# Substitutions in a nanobody against a Microscilla STAS/SEC14 domain-containing protein

Target, a STAS/SEC14 domain-containing protein from Microscilla: METLRSTPFIITYLDAVNKLLVDVWQEGSQGMNPENFKTTLTQWKQLVIENAVTAALIDARQMKFMIDPDLQEWSGVHVAAPAAEAGLRKMATLLPTSIFEKVSVQQTINEHPDRVQLKRQYFDSENEAKQWLLG

Starting nanobody, numbered sequentially rather than by an antibody scheme: QVQLQESGGGLVQPGGSLRLSCAASGSISSLLLIGWYRQAPGKQREQVATIIILGLINYADSVKGRFTISRDNAKNTVYLQMNSLKPEDTAVYYCNALESVSPPDERDSWGQGTQVTVSS

The predicted pose of the binder on its target:
């Protein structure tokens, strides 16, 4: 995989053969604010489009920035929807095992106005996530 | 270690509403999880509504559409709006936070609980 960006918040890799974008959130994300979060995700959207990405793996196991509802809504409208319009079909998110032990994390299917369906699923195993993304 | 203080419990008739508050002693924006659990007499403590690191909100099936979790990061406070209350919602409601202390260590913090009683 090729490294496309590396910041204190996130490292992004491309698997061009599989049209897979891999993002690994870093502990440095504790220092984020809404503004640099939006910038980070806008750059992510551009990488999805520029590289014709169809699958994304989001490793949030080291992430230390809890997104508020306004940011979550913003990211759906300004990042996820355009990415899905451009060809993104599946997103897998890795979460710490402790989250799965405390809550039942449900799949969420994001429906876009243009009727393109982006599928999302949550895992605590990278291997299971990749099998779902590429299988 | 984050300290959690619940308020807003009480006695309410079926169909009524209550709003619970959970005040945290520190920033809630860096937590792995914050939310509400409840324990009825003779039952195990169960998840009611939680917010996790990605802003994902999870509700127990029994409360979907009736309860809403929200937060105010400036006040380090999480709320549970409980509408259309039923006798089955009678329980002690606990605020819970999961924080990452020093990887891989995590700390699970609980409030003292607030009683909610739904009875005619």
């Amino acid at each position: 995989m090729e490294t496309l960006r590396s910041t204190p918040f996130i490292i992004t890799y491309l698997d061009a053969v599989n049209k897979l974008l891999v993002d690994v959130w870093q502990e440095g994300s504790q220092g984020m604010n809404p503004e640099n979060f939006k910038t980070t995700l806008t750059q992510w959207k551009q990488l999805v489009i520029e590289n014709a990405v169809t699958a994304a793996l989001i490793d949030a196991r080291q992430m230390k920035f809890m997104i508020d509802p306004d940011l979550q809504e913003w990211s759906g409208v300004h990042v996820a929807a355009p990415a899905a319009e451009a060809g993104l079909r599946k997103m897998a998110t890795l979460l710490p095992t402790s989250i799965f032990e405390k809550v039942s994390v449900q799949q969420t299917i994001n429906e876009h106005p243009d009727r393109v369906q982006l599928k999302r699923q949550y895992f605590d195993s990278e291997n299971e996530a990749k099998q779902w993304l590429l299988g | 270690q984050v300290q959690l203080q619940e308020s807003g419990g009480g006695l309410v008739q079926p169909g009524g509403s209550l709003r619970l508050s959970c005040a945290a002693s520190g920033s809630i924006s860096s937590l792995l999880l914050i939310g509400w659990y409840r324990q009825a007499p003779g039952k195990q403590r169960e998840q009611v509504a939680t917010i996790i690191i990605l802003g994902l909100i999870n509700y127990a099936d029994s409360v979907k559409g009736r309860f809403t979790i929200s937060r105010d990061n400036a006040k380090n406070t999480v709320y549970l709006q409980m509408n259309s209350l039923k006798p089955e919602d009678t329980a002690v409601y606990y605020c819970n936070a999961l924080e990452s202390v020093s990887p891989p260590d995590e700390r699970d913090s609980w409030g003292q609980g607030t009683q909610v009683t739904v009875s005619s």

None of these binders was made or assayed, and every structure and outcome is a computed prediction.

1. The first mutant changed nanobody Leu54 to Glu in CDR2 and Ser100 to Thr in CDR3. Leu54 had rested against target Ala60, Met63 and Thr93, while Ser100 only grazed target Lys64. The mutant ranked lower than the starting design, which remained the running best. Glu54 kept Thr93 and formed a salt bridge with target Arg120 but gave up Ala60 and Met63, and Thr100 added nothing. The ion pair probably did not repay the cost of putting a carboxylate in largely nonpolar surroundings.

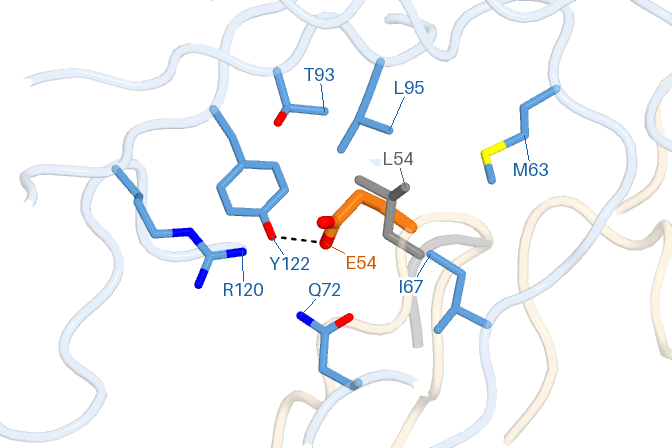
Leu54 to Glu, with the old side chain gray, the new one orange and target residues, including Met63, Thr93 and Arg120, blue. Dashes in these pictures mark polar contacts in a single prediction; some don't hold up in repeat predictions, and the text doesn't count them.

2. Leu33 to Asn in CDR1 was paired with Ile53 to Asn in CDR2. The leucine had lain against the target's helical residues Ile99 and Lys102, and the isoleucine against its loop from Met63 to Met66. Predicted affinity was far lower. The nanobody could not be placed reliably, so there were no new contacts to inspect. Making two hydrophobic contacts polar plausibly undermined the interface, though either substitution could have dominated.

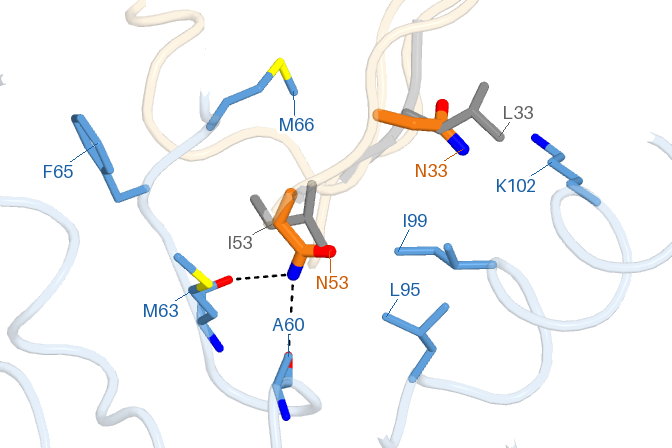
Ile53 to Asn and Leu33 to Asn, shown with target Met63, Met66, Ile99 and Lys102.

3. Next came Ser29 to Tyr in CDR1 with Ile53 to Glu. Nanobody Ser29 had shared a main-chain hydrogen bond with target Met66, part of the loop that Ile53 covered. The pair was predicted to be deleterious. Tyr29 preserved that bond, met target Phe65 and hydrogen-bonded to target Asp68, but Glu53 left the loop for target Leu95 and Ile99. An uncompensated charge beside those aliphatic side chains may have outweighed anything the tyrosine offered.

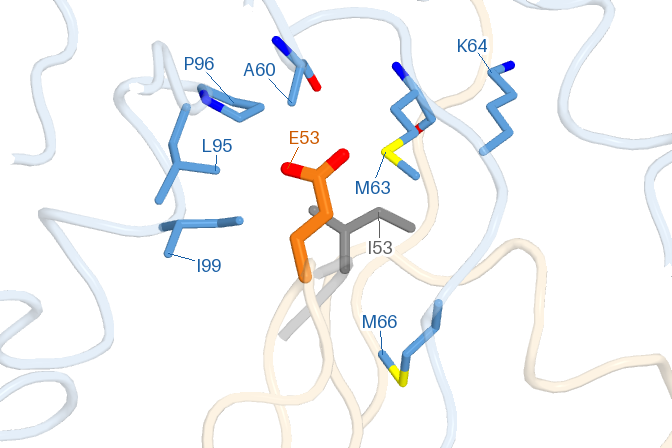
Ile53 to Glu among target Met63, Met66, Leu95 and Ile99.

4. This mutant combined Ile52 to Tyr in CDR2 with Ser100 to Trp. Ile52 had contacted target Ile99, and Ser100 had scarcely reached target Lys64. The result was a predicted loss. Both rings found partners on the target, Tyr52 with Leu95, Ile99 and Val103, and Trp100 with Glu27 and Lys64. However, nanobody Ile53 lost target Lys64 and Phe65, and Leu54 lost target Ala60, suggesting that the added bulk displaced neighbouring CDR2 residues.

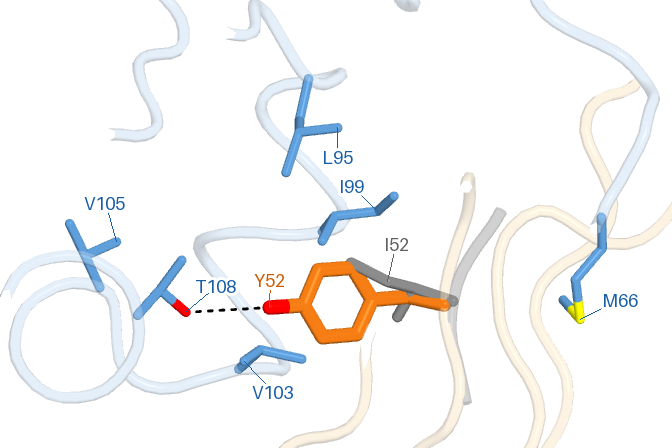
Ile52 to Tyr beside target Leu95, Ile99 and Val103.

5. Ile53 to Tyr was tried with Asn58 to Val, also in CDR2. Ile53 had lain along target Met63 to Met66, whereas Asn58 skimmed target Val103 to Gln106. The mutant ranked higher and became the running best. On the target, Tyr53 bridged Ala60, Met63, Met66, Leu95 and Pro96, hydrogen-bonded to the Ala60 backbone and paired its main chain with Ile67. Val58 made only marginal contact. A ring with a polar tip seems well suited to a nonpolar pocket bordered by backbone, although the valine's share could not be separated out.

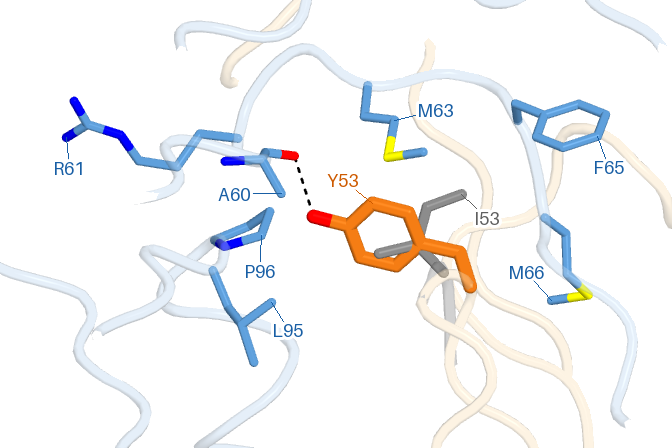
Ile53 to Tyr with target Ala60, Met63, Met66, Leu95 and Pro96.

6. The single substitution Glu106 to Leu altered a CDR3 residue that had hydrogen-bonded to target Ser98. This mutant was predicted to bind worse and was not kept. Leu106 hardly reached the serine, so the likely cost was a polar interaction removed with no hydrophobic packing in return.

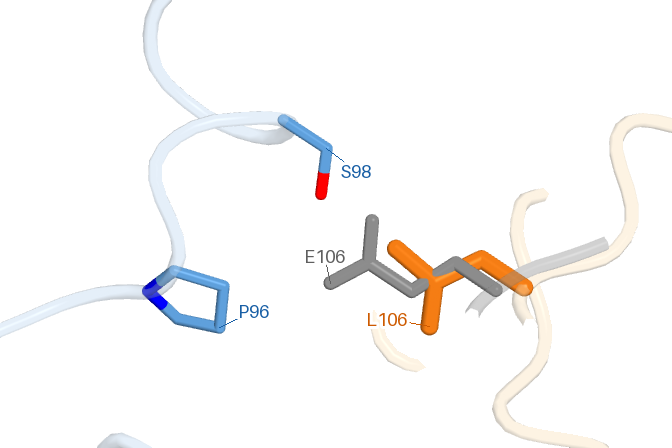
Glu106 to Leu near target Pro96 and Ser98.

7. Leu56 to Asn in CDR2 came with Ser100 to Leu. Leu56 had leaned on target Tyr122, and in the running best the Ser100 backbone hydrogen-bonded to target Lys64. Predicted affinity was higher, and both substitutions were carried forward. Asn56 hydrogen-bonded to target Gln72 and Tyr122, while Leu100 kept the backbone bond and settled against target Gln62 and Lys64. Nanobody Leu54 also gained a backbone bond to Gln72 and let go of target Ala60. The gain could reflect the amide finding polar partners, the leucine covering the aliphatic stems of two long side chains, or both.

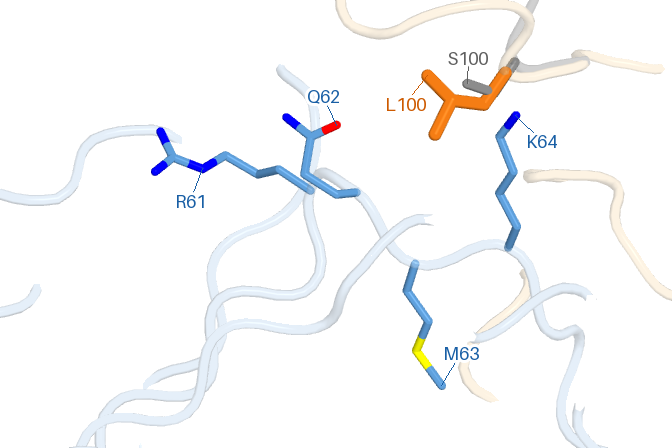
Ser100 to Leu alongside target Arg61, Gln62, Met63 and Lys64.

8. Tyr53 to Ile was combined with Val101 to Ile in CDR3. Tyr53 had occupied the pocket between target Ala60, Met63, Met66, Leu95 and Pro96, and Val101 had bonded through its backbone to target Lys64. The pair was predicted to be about neutral, and the running best stood. Ile53 contacted target Met63, Lys64 and Phe65 and retained the main-chain bond to Ile67, Ile101 kept its backbone bond, and nanobody Ile34 picked up target Met66. This alternative packing may have offset the missing ring.

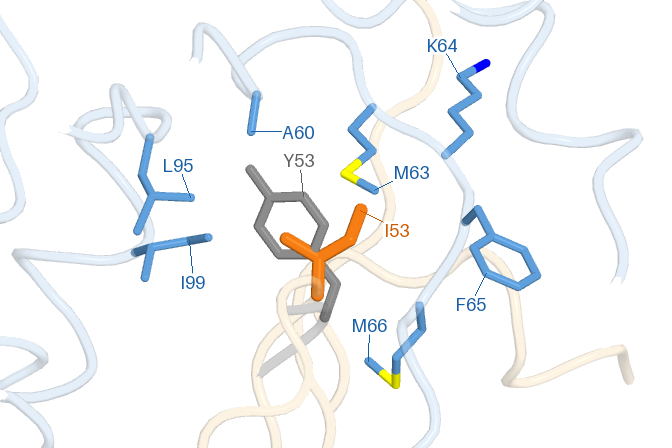
Tyr53 to Ile, shown with target Ala60, Met63, Lys64 and Phe65.

9. Two adjacent residues changed together, Tyr53 to Arg and Leu54 to Lys. Tyr53 had filled its pocket, while Leu54 had touched target Leu95 and made a backbone bond to target Gln72. The predicted loss was large. No trustworthy model of the complex emerged, but two neighbouring positive charges would presumably be expensive to desolvate against a surface rich in methionine and leucine.

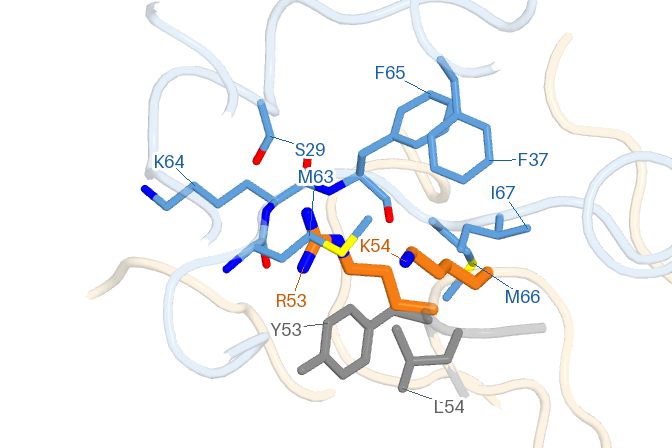
Tyr53 to Arg and Leu54 to Lys, with the mutant laid onto the earlier design's pose near target Met63, Phe65, Met66 and Ile67.

10. Leu32 to Lys changed a CDR1 residue in only glancing contact with target Met63, Met66, Pro96 and Ile99. The mutant ranked lower. Lys32 did hydrogen-bond to the backbone of target Arg61 and Met63, but it found no acidic partner. Those bonds probably fell short of compensating for the water stripped from its charge.

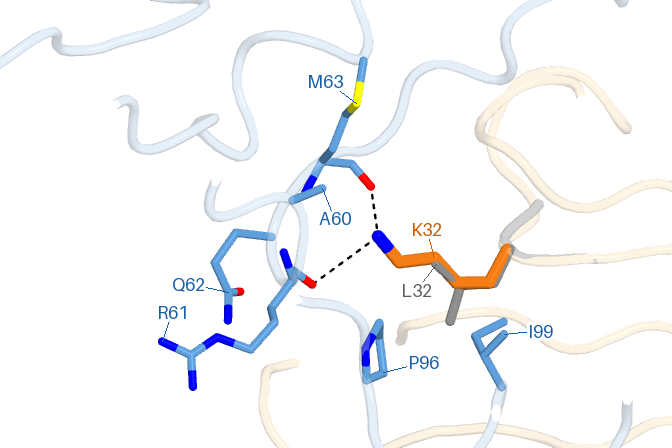
Leu32 to Lys near target Arg61, Met63, Pro96 and Ile99.

11. Leu54 to Ile moved the branch point of a residue that had contacted target Leu95 and bonded through its backbone to target Gln72. Predicted affinity was essentially unchanged, and leucine stayed. Ile54 kept both interactions and added contact with target Tyr122, so this site appeared to accept either aliphatic shape.

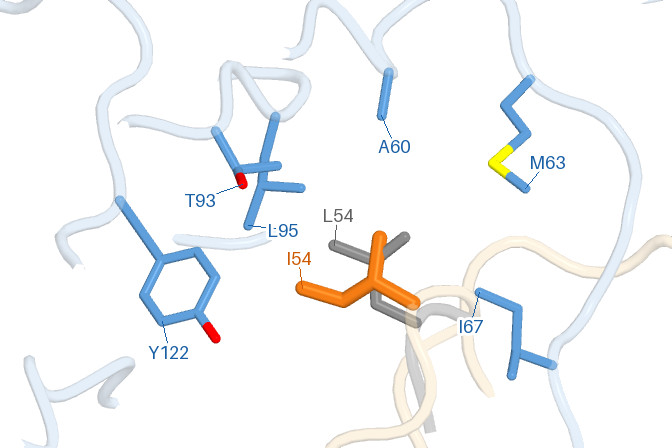
Leu54 to Ile with target Thr93, Leu95 and Tyr122.

12. Tyr53 to Gly removed the side chain that had spanned the pocket and hydrogen-bonded to the backbone of target Ala60. The substitution was predicted to be deleterious. Gly53 retained only the main-chain bond to target Ile67, and neighbouring Leu54 lost its bond to target Gln72. The emptied pocket is the simplest explanation, perhaps compounded by a more flexible CDR2.

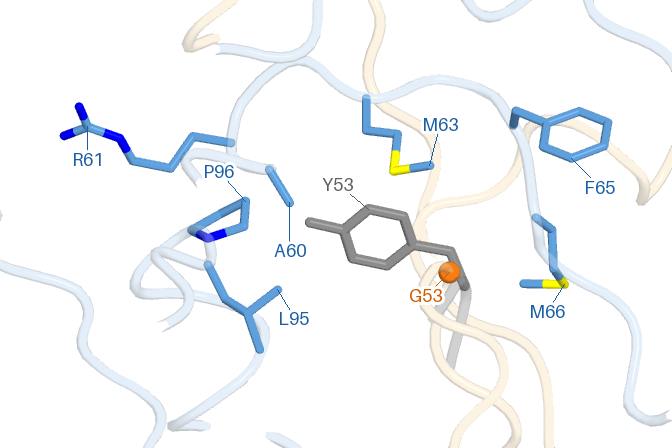
Tyr53 to Gly amid target Ala60, Met63, Met66, Leu95 and Pro96.

13. In CDR1, Ser30 to Trp enlarged a residue that had just brushed target Gln30, Lys64 and Met66. The mutant ranked about level with the running best and was not adopted. Trp30 lay against Gln30 and Lys64, but covering such flexible, polar side chains may have been worth little.

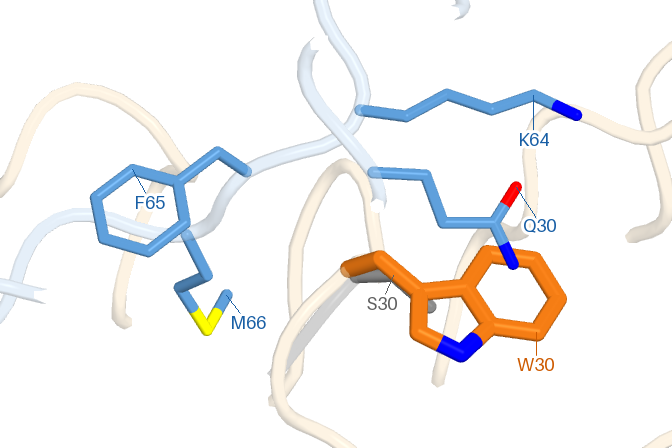
Ser30 to Trp beside target Gln30, Lys64, Phe65 and Met66.

14. Tyr53 to Arg appeared again, now with Val58 to Ile. The tyrosine had reached across to target Leu95 and Pro96, while Val58 had only a faint contact with target Ser104. This mutant was predicted to bind far worse. Arg53 kept the main-chain bond to target Ile67, but its side chain engaged only Met63, through packing and a bond to its backbone. Ile58 gained target Val103 and Val105. The arginine is the likelier cause, since it brought a charge and abandoned most of the pocket, though it was never tried alone.

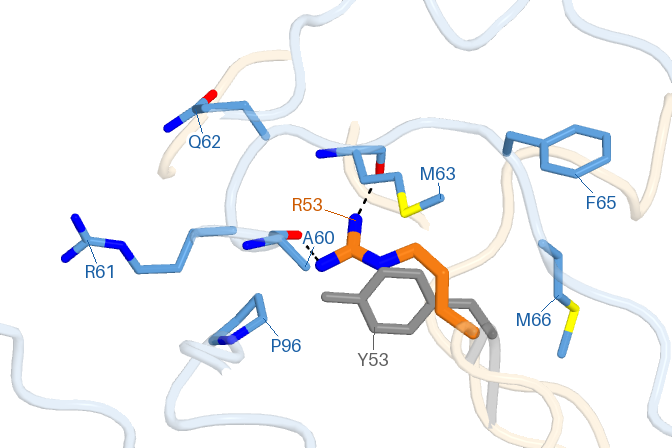
Tyr53 to Arg with target Ala60, Met63, Met66 and Pro96.

15. Ile28 to Asp replaced a CDR1 residue that had made minimal contact with target Met66. It gave a predicted gain and was carried forward. The Asp28 backbone hydrogen-bonded to target Gln30, nanobody Leu31 and Ile51 closed onto Met66, and Ile51 also met target Pro69. Meanwhile nanobody Ser29 lost its bond to Met66, and Arg71 lost target Ile67 and Asp68. The carboxylate had no evident partner, so the contacts do not readily explain the gain, which may have come from the loops reseating.

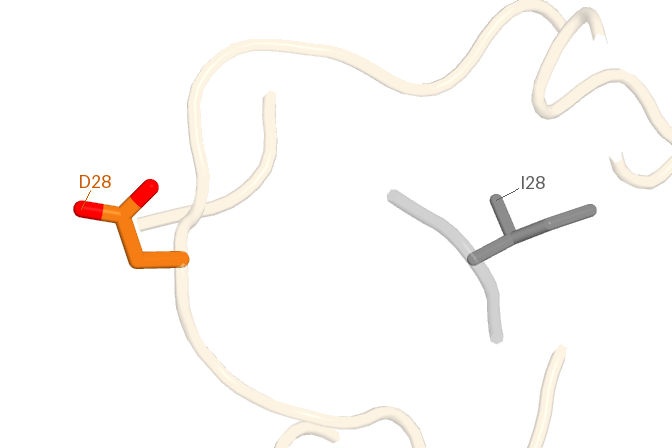
Ile28 to Asp, with the old binder laid onto the new pose and no target residue close enough to be drawn.

16. Tyr53 to Ile was then made alone. In this background the tyrosine had touched target Ile99 as well as its earlier pocket partners. Predicted affinity was lower, and tyrosine was retained. Ile53 held the main-chain bond to target Ile67 but packed only against Met63 and Phe65, probably leaving the pocket underfilled. The neutral result in mutant 8 had come with Ile101 and without Asp28, so the tyrosine's advantage seems to depend on context.

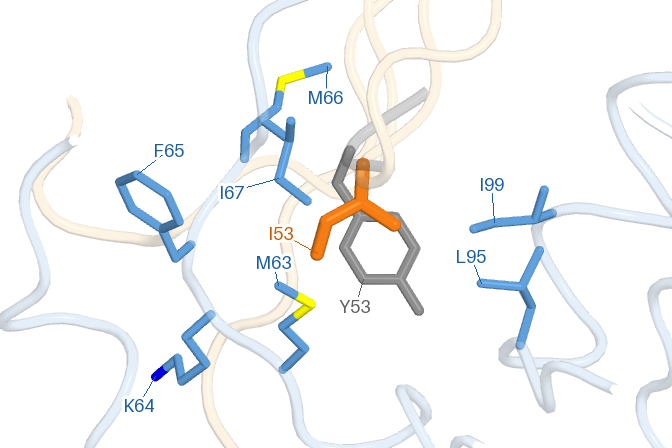
Tyr53 to Ile near target Met63, Phe65, Ile67 and Ile99.

The best design overall was mutant 15, which ranked far higher than the start. It carried Ile28 to Asp, Ile53 to Tyr, Leu56 to Asn, Asn58 to Val and Ser100 to Leu, and its interface was predicted with confidence.

Final nanobody: QVQLQESGGGLVQPGGSLRLSCAASGSDSSLLLIGWYRQAPGKQREQVATIIYLGNIVYADSVKGRFTISRDNAKNTVYLQMNSLKPEDTAVYYCNALELVSPPDERDSWGQGTQVTVSS

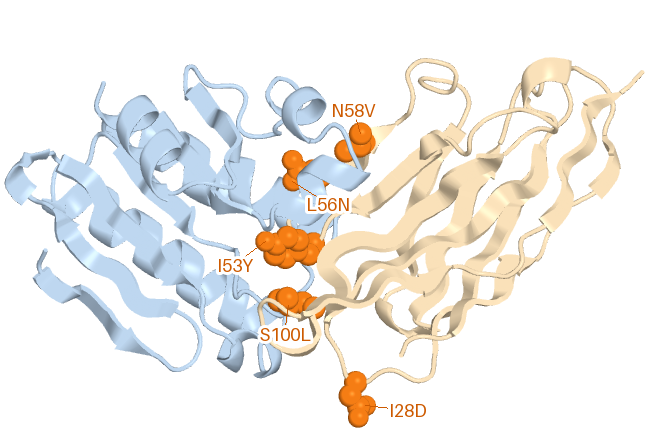
The whole final complex, with the target pale blue, the binder pale orange and side chains that differ from the start as orange spheres.

Against this target, the predictions favor a hydrophobic centre supported by well-placed polar groups. Nanobody position 53 does best with tyrosine, which fills the pocket between target Met63, Met66, Leu95 and Pro96 and bonds to the Ala60 backbone. Position 54 accepts leucine or isoleucine, and position 32 prefers leucine to lysine. In the final model, nanobody Leu31 and Ile51 cover target Met66, Leu33 covers target Ile99, and the CDR2 main chain pairs with target Ile67.

Around that centre, the predictions favor nanobody Glu106 against target Ser98, and aspartate over isoleucine at position 28. They also favor Asn56, bonded to target Gln72 and Tyr122, together with Leu100, although those two were judged only as a pair. Target Lys102 is held by nanobody Tyr37, Asn96, Leu98 and a salt bridge from Asp108, none of which was varied.

The changes to avoid are charges at positions 32, 53 or 54, since every mutant carrying one ranked lower, and anything that empties the pocket at 53. Extra aromatic bulk at 29, 30, 52 or 100 added contacts, but no mutant bearing it ranked higher, so a new contact should be weighed against the packing and hydration it displaces.